# Swapping residues in a minibinder against a DUF4248 protein

The target is a DUF4248 domain-containing protein from Parabacteroides.

Target sequence: MKVSDYSGEEKFPIKSYGFTELGLLYNPDLQPGSAAQSLKRWIHHNPQLTAALTKSGWLKGQRKFTPLQVQQIVCFLGEP

Starting binder sequence: HLSVEESLNIVMREVRRAKERVLREMPPPSSPEEIRRAMIEGMAEAIEEAFRDLGLPPVSVEELKEFLRRFPNLSMKEIEAALRRIIREMMA

Structure prediction before any mutation:
Amino acid sequence: MKVSDYSGEEKFPIKSYGFTELGLLYNPDLQPGSAAQSLKRWIHHNPQLTAALTKSGWLKGQRKFTPLQVQQIVCFLGEP
Amino acid sequence: HLSVEESLNIVMREVRRAKERVLREMPPPSSPEEIRRAMIEGMAEAIEEAFRDLGLPPVSVEELKEFLRRFPNLSMKEIEAALRRIIREMMA
Repeated sequence: MKVSDYSGEEKFPIKSYGFTELGLLYNPDLQPGSAAQSLKRWIHHNPQLTAALTKSGWLKGQRKFTPLQVQQIVCFLGEP
Repeated sequence: HLSVEESLNIVMREVRRAKERVLREMPPPSSPEEIRRAMIEGMAEAIEEAFRDLGLPPVSVEELKEFLRRFPNLSMKEIEAALRRIIREMMA
């Protein structure tokens, strides 16, 4: 028996994600490095989002986002 | 002569490209509300053009903006599911 994939019940969970992991969720057709770089560019292009993440403790070179940081990203960029 | 899934994949590729263009090109500073409005407009224009290119029944950009406004976080997964239903009905 196949279980249908009902997206309406599987919301994008607000939890910790790796930087590359989240980049691939937003751009699933890109290679991992390119997906991560695309997400980085989107964040840095938006000074308000960058500032919000910095206030949440996001550091240069950090490889994971906290759940709060993920919520902030989703607020600005939408869900993947 | 494309299937529902092939047509949907073409439409969703253009929707993702429209989103990427908005996020890359929006002038700072941009609030979440300003980004949402620009994304809705760009995505609606992308869907309208993709439907036209695929030979599907036309839907105006304004109707598509109203459709997109129903998604509070513009989830690509939810938009895809809804467009699959719409395209399936158009092709039935």

Every structure and binding outcome here is a prediction, with no laboratory measurement behind it.

1. K19L+E25R+S75F gives a large predicted loss against the starting design, and the model cannot place the binder reliably. Binder Lys19 had packed against target Tyr26 and hydrogen-bonded to the backbone of target Leu77 and Glu79, bonds a leucine side chain cannot make. Phenylalanine also replaces a small polar serine beside target Glu79. Any of the three swaps could be responsible.

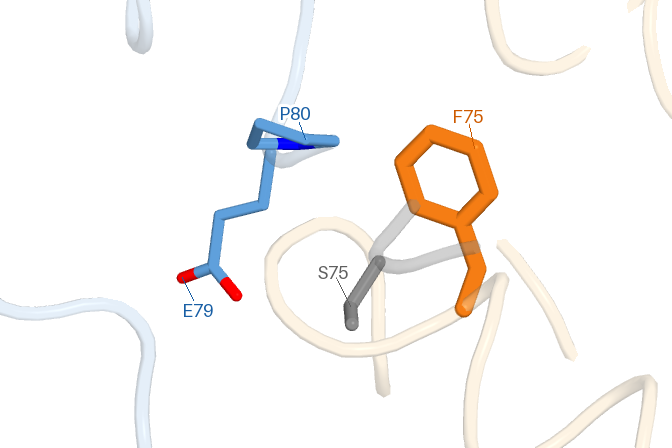
S75F overlaid on the parent's pose near target Glu79 and Pro80, with the old side chain gray, the new one orange and target residues blue. Only one of the repeated predictions is pictured each time, with dashes for its possible hydrogen bonds; a bond that most other predictions lack is treated as absent in the text.

2. E25K makes the binder far more likely to bind, by the model, and this candidate becomes the parent. Glu25, in a binder loop, only grazed target His45, whereas Lys25 hydrogen-bonds to it through the backbone, taking over from binder Met26. Binder Lys19 and Glu20 also gain contacts with target Trp42. The charge reversal may help by settling this whole stretch against the target.

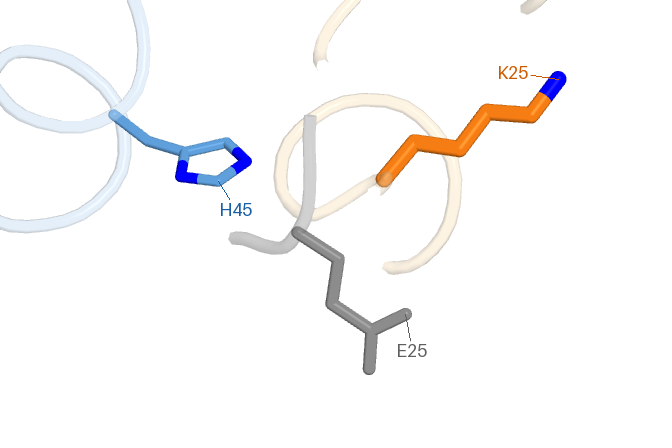
E25K beside target His45.

3. F67M leaves the prediction about level, so the parent stays. Phe67, in binder helix 3, rested against target Val3 and Tyr6, while the slimmer methionine only brushes target Val3 and Ser4. New packing between binder Ala82 and target Tyr6 may compensate.

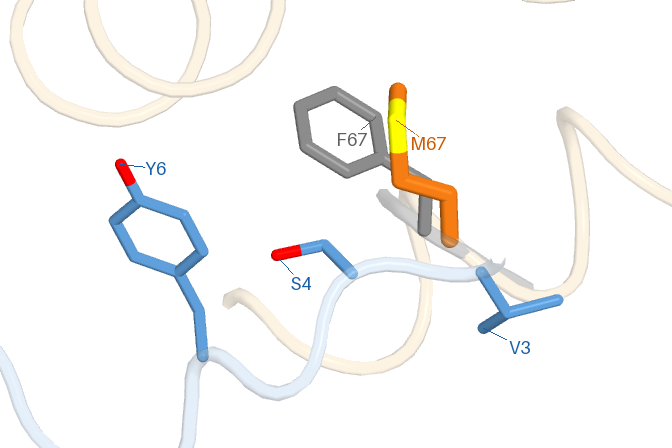
F67M with target Val3, Ser4 and Tyr6.

4. L23W+P28S+S75R brings a large predicted loss. Binder Trp23 keeps leucine's partners, target Trp42 and Leu77, and binder Ser28 touches target Pro47 in place of His45. Binder Arg75 adds bonds to the backbone of target Glu10 and Pro80. However, hydrogen bonds to target His45, Asn46 and Leu77 disappear, suggesting that the new contacts come at the expense of the original fit.

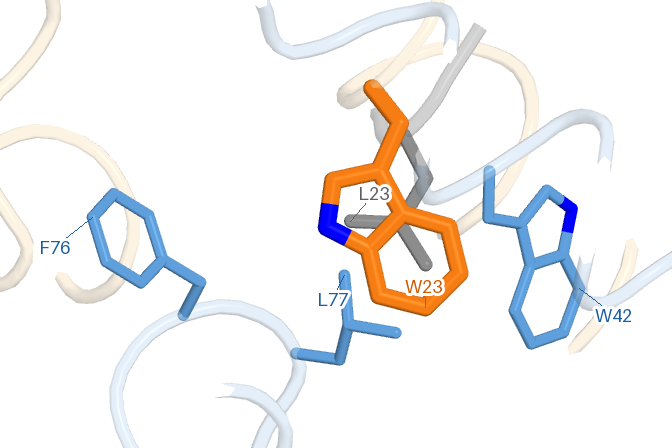
L23W among target Trp42, Phe76 and Leu77.

5. With L23S+N73I+S75K, the model finds binding far less likely and offers no dependable pose. Serine is probably too small and polar to replace binder Leu23 against target Trp42 and Leu77. Isoleucine cannot make binder Asn73's side-chain hydrogen bond to target Glu79, which binder Ser75 also touched. The effects cannot be separated.

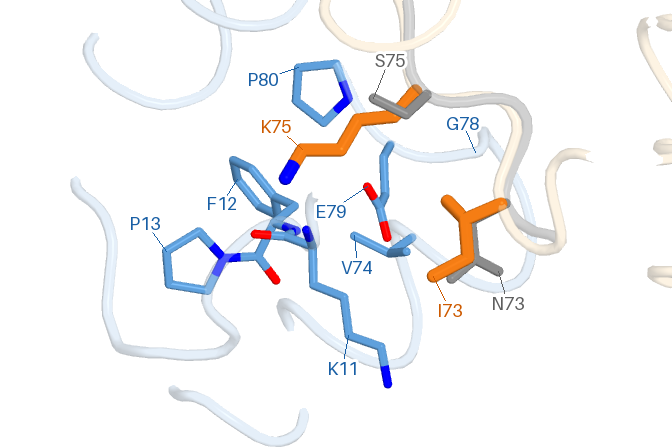
N73I+S75K overlaid on the parent's pose, with target residues including Val74, Glu79 and Pro80.

6. I86W alone causes a large predicted loss. Ile86, in binder helix 4, sat against target Val3 and Tyr6. Tryptophan's double ring may be too bulky there, though the resulting complex is too uncertain to show it.

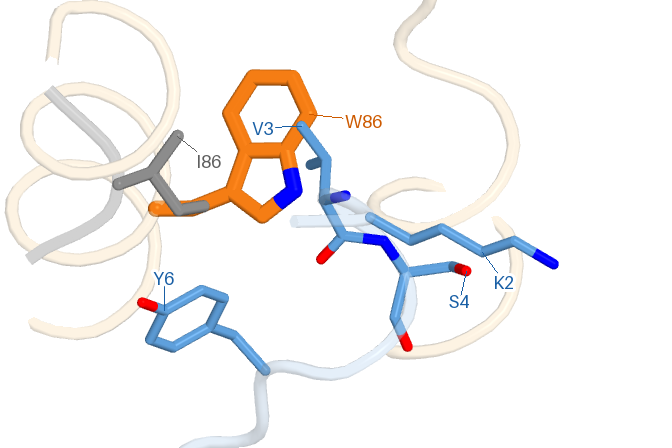
I86W overlaid on the parent's pose near target Lys2, Val3, Ser4 and Tyr6.

7. K25Y is about as likely to bind as the parent, by the model, and is not kept. Binder Tyr25 only skims target His45, and the backbone bond to that histidine returns to binder Met26. A positive charge at position 25 thus seems dispensable, and the earlier gain may owe more to removing glutamate.

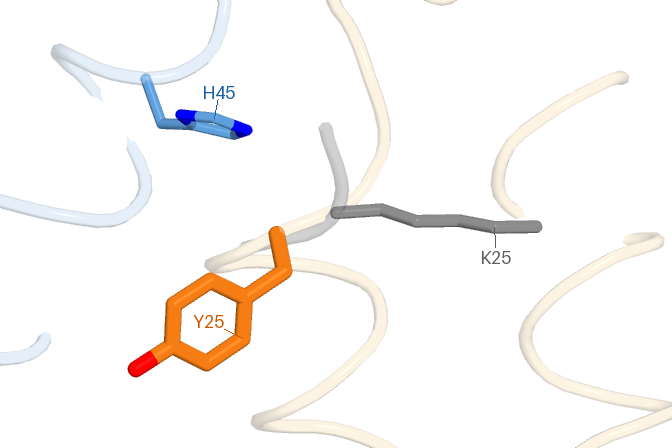
K25Y beside target His45.

8. F67P+R70E+R85E produces a large predicted loss, with no trustworthy placement. Binder Phe67 and Arg85 had both leaned on target Tyr6, and binder Arg70 had bonded to the backbone of target Ser4. Proline could disrupt helix 3, while two new glutamates may be repelled by the target's acidic N-terminal stretch.

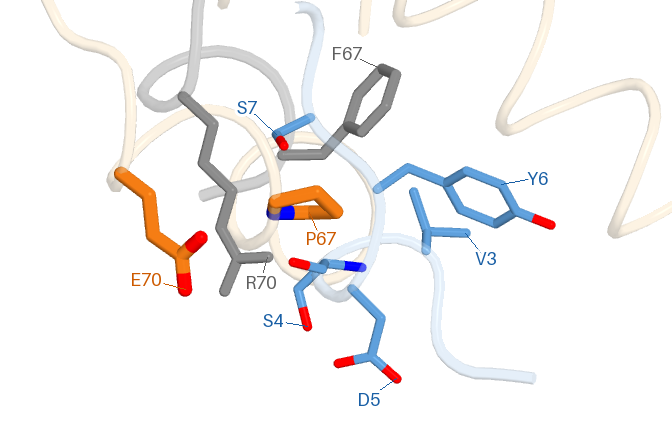
F67P+R70E overlaid on the parent's pose along target Val3 through Ser7.

9. R24W+K77L+E89L is far less likely to bind, by the model. Binder Trp24 lies against target Arg41, Trp42 and His45, removing a close pairing of positive charges but losing the backbone bond to His45. Binder Leu77 loses a backbone bond to target Pro80, and binder Leu89 leaves target Met1. Binder Glu20 also lets go of target Trp42, so the added packing may cost too many existing contacts.

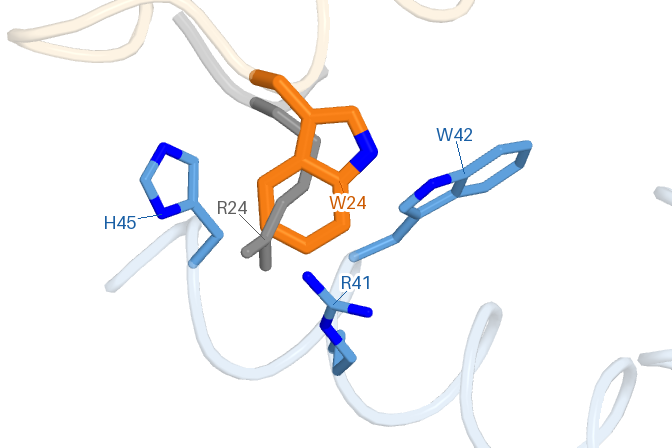
R24W with target Arg41, Trp42 and His45.

10. L74K leads to a large predicted loss and an unresolved binding pose. Binder Leu74 had only marginal contact with target Glu79, so the interface contacts do not explain this. Perhaps leucine supports the loop that positions binder Asn73 and Ser75.

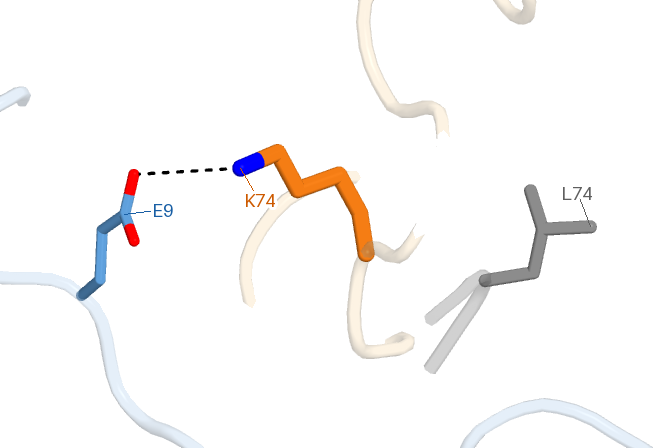
L74K near target Glu9.

11. K25Q makes binding less likely in the model. Binder Gln25 loses the backbone bond to target His45, and, unlike in the tyrosine candidate, no neighbor picks it up. That may explain the difference, although binder Phe71 also loses contact with target Gly8.

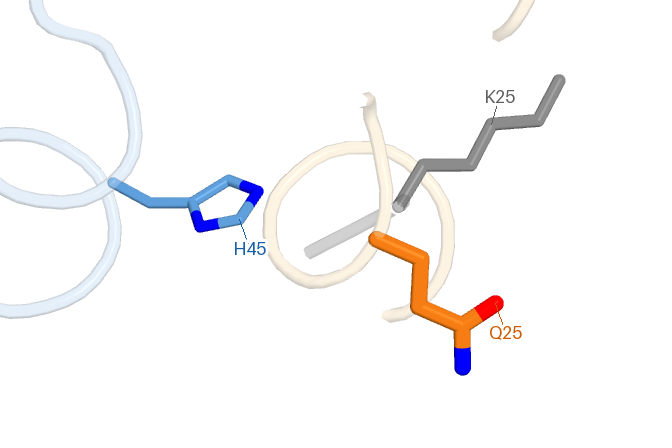
K25Q beside target His45.

12. For I35M+V59Y+M90I, the predicted loss is large. Binder Ile35 packed against target Phe76, which methionine scarcely reaches, and binder Tyr59 loses valine's contact with target Val3. Binder position 90 has no lasting target contact before or after. The compact, branched side chains at 35 and 59 may fit better, but neither is tested alone.

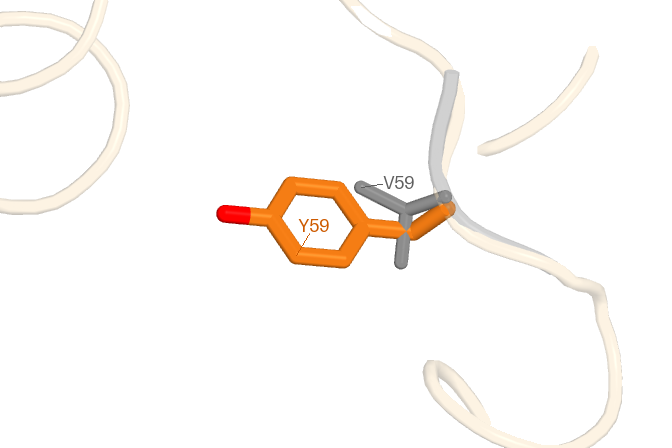
V59Y with the parent overlaid on the new pose and no target residue close enough to draw.

13. K19R+M26V+K77R yields a predicted gain and becomes the parent, carrying E25K with it. Binder Arg19 still lies against target Trp42, but its hydrogen bond moves from the backbone of target Leu77 to that of Tyr26. Binder Val26 grazes target His45 as methionine did, and binder Arg77 loses the backbone bond to target Pro80. Arginine's longer reach at 19 might help, but the gain belongs to the trio.

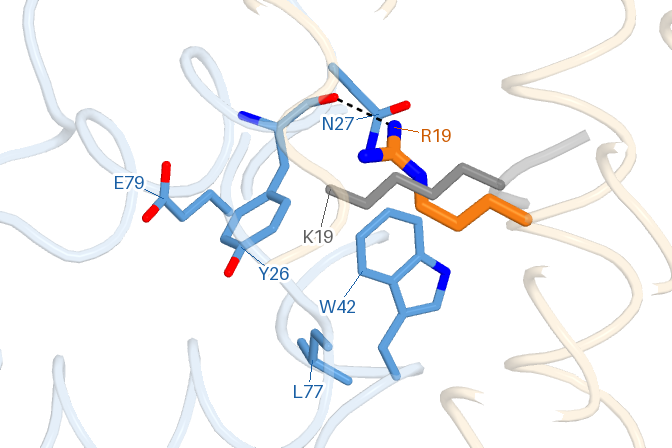
K19R among target Tyr26, Asn27, Trp42, Leu77 and Glu79.

14. A81S makes little predicted difference and is set aside. Ala81, in binder helix 4, touched target Glu9, while serine finds no consistent partner. That small contact appears to contribute little.

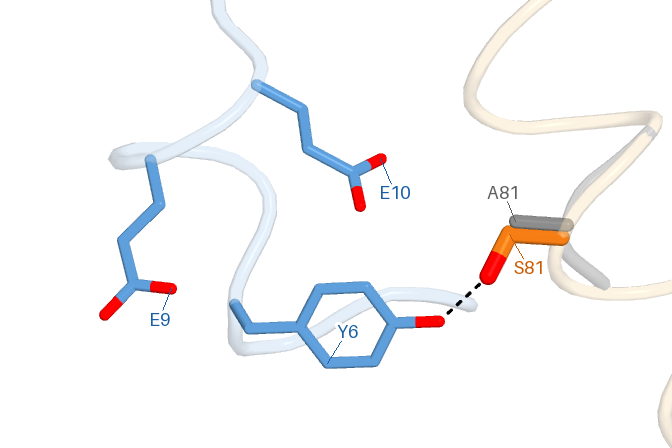
A81S near target Tyr6, Glu9 and Glu10.

15. N73H comes out about even in the model, leaving the parent in place. Binder His73 loses asparagine's side-chain hydrogen bond to target Glu79 but retains the packing and the backbone-to-backbone bond, which may be the more important parts of this contact.

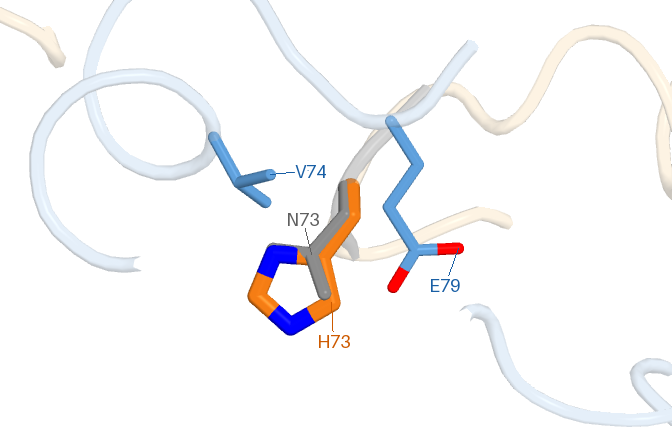
N73H with target Val74 and Glu79.

16. After E89D, predicted binding is essentially unchanged, and the swap is dropped. Binder Glu89 has no stable target contact in this parent, and the shorter aspartate only brushes target Tyr6. Keeping the same charge at the interface's edge probably disturbs little.

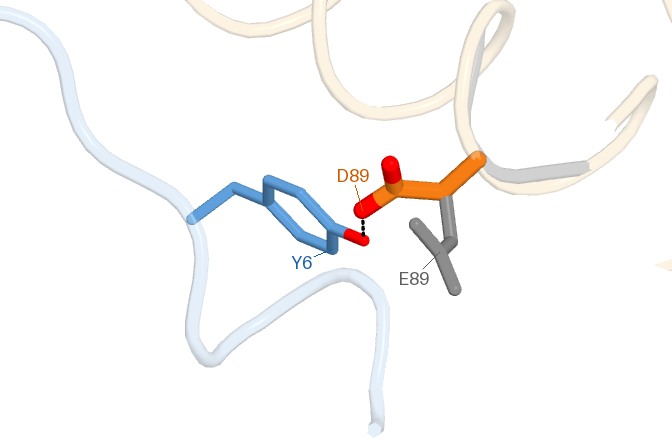
E89D near target Tyr6, with the parent overlaid on the new pose.

17. V26A+P29D+R77K results in a predicted loss. Binder Ala26 takes the backbone bond to target His45 from binder Lys25, and binder Arg19 comes off target Trp42. Contacts at binder positions 29 and 77 do not change. Losing a rigid proline may loosen the loop, though the other swaps could contribute.

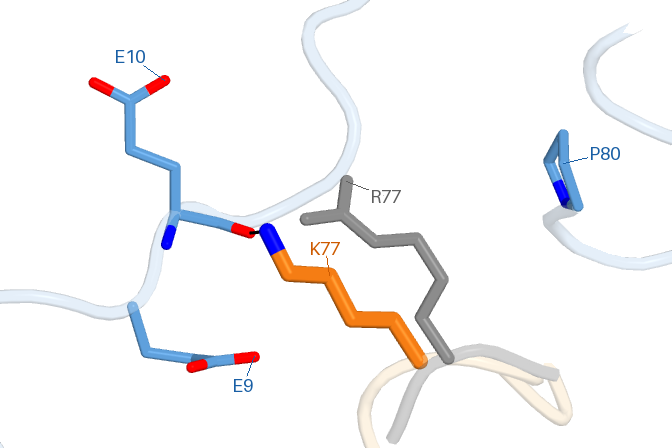
R77K near target Glu9, Glu10 and Pro80.

18. N73H+E78Q+E89D roughly ties with the parent in the model and is not adopted. Binder Gln78 removes a negative charge beside target Glu79 and bonds to the backbone of target Glu9 and Glu10. Binder Asp89 bonds to target Tyr6, while binder His73 keeps its backbone pairing. These contacts look favorable and leave the lack of gain unexplained.

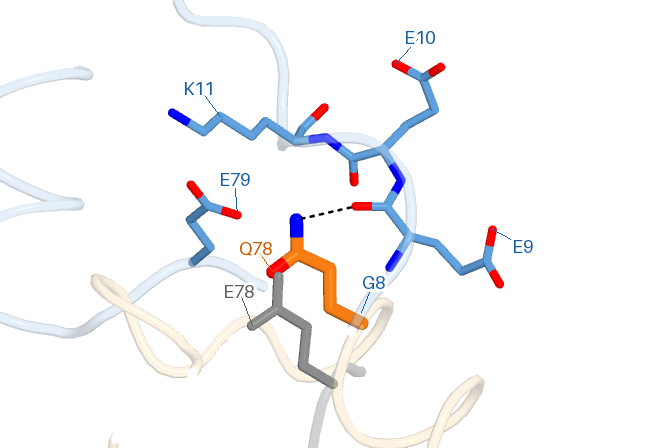
E78Q with target Gly8, Glu9, Glu10, Lys11 and Glu79.

19. R70K+N73H+A81S shows no clear predicted gain or loss, so the parent remains. Neither arginine nor lysine at binder position 70 holds a target contact here. The other two swaps behave much as they did alone, keeping the backbone bond to target Glu79 and giving up the contact with target Glu9.

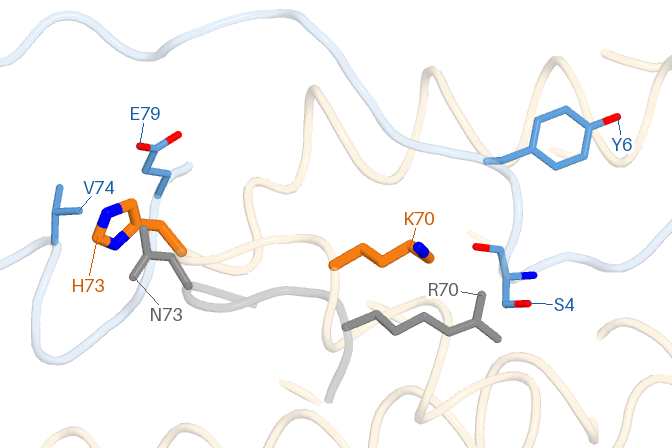
R70K+N73H with target Ser4, Tyr6, Val74 and Glu79.

The best design overall is candidate 13, which carries K19R+E25K+M26V+K77R. By the model, it is far more likely to bind than the starting design, and its interface is confidently predicted.

Final binder sequence: HLSVEESLNIVMREVRRARERVLRKVPPPSSPEEIRRAMIEGMAEAIEEAFRDLGLPPVSVEELKEFLRRFPNLSMREIEAALRRIIREMMA

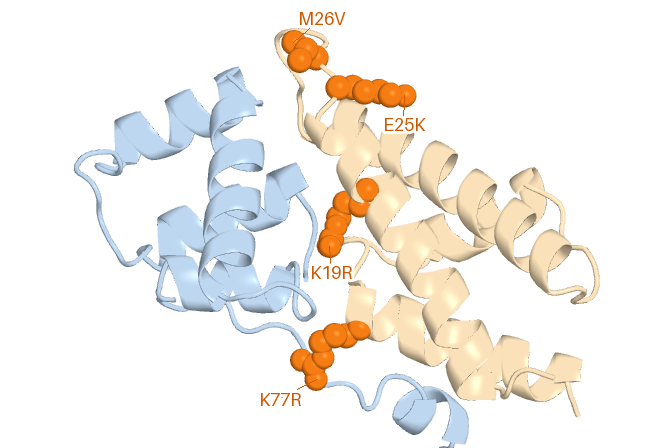
The final complex, with the target pale blue, the binder pale orange and side chains that differ from the start as orange spheres.

The predictions favor a binder that surrounds target Trp42 with a long basic side chain at 19, a hydrogen-bonding glutamate at 20 and a medium-sized hydrophobic residue, leucine, at 23. The binder's backbone at 24, 25, 30 and 31 then bonds to target His45, Asn46 and Gln48, while binder Pro32 and Ile35 cover target Phe76. Binder position 25 offers the clearest lesson: lysine or tyrosine is preferred to glutamine, and especially to glutamate.

At the target's tail, the predictions favor backbone bonds from binder positions 73 and 76 to target Glu79 and Pro80, with either asparagine or histidine at 73. They argue against lysine in place of binder Leu74 and tryptophan in place of binder Ile86. Tryptophan at binder position 23 or 24, serine at 23, proline at 67 and acids at 70 and 85 also accompany large predicted losses, but only in combinations, so those warnings are less certain.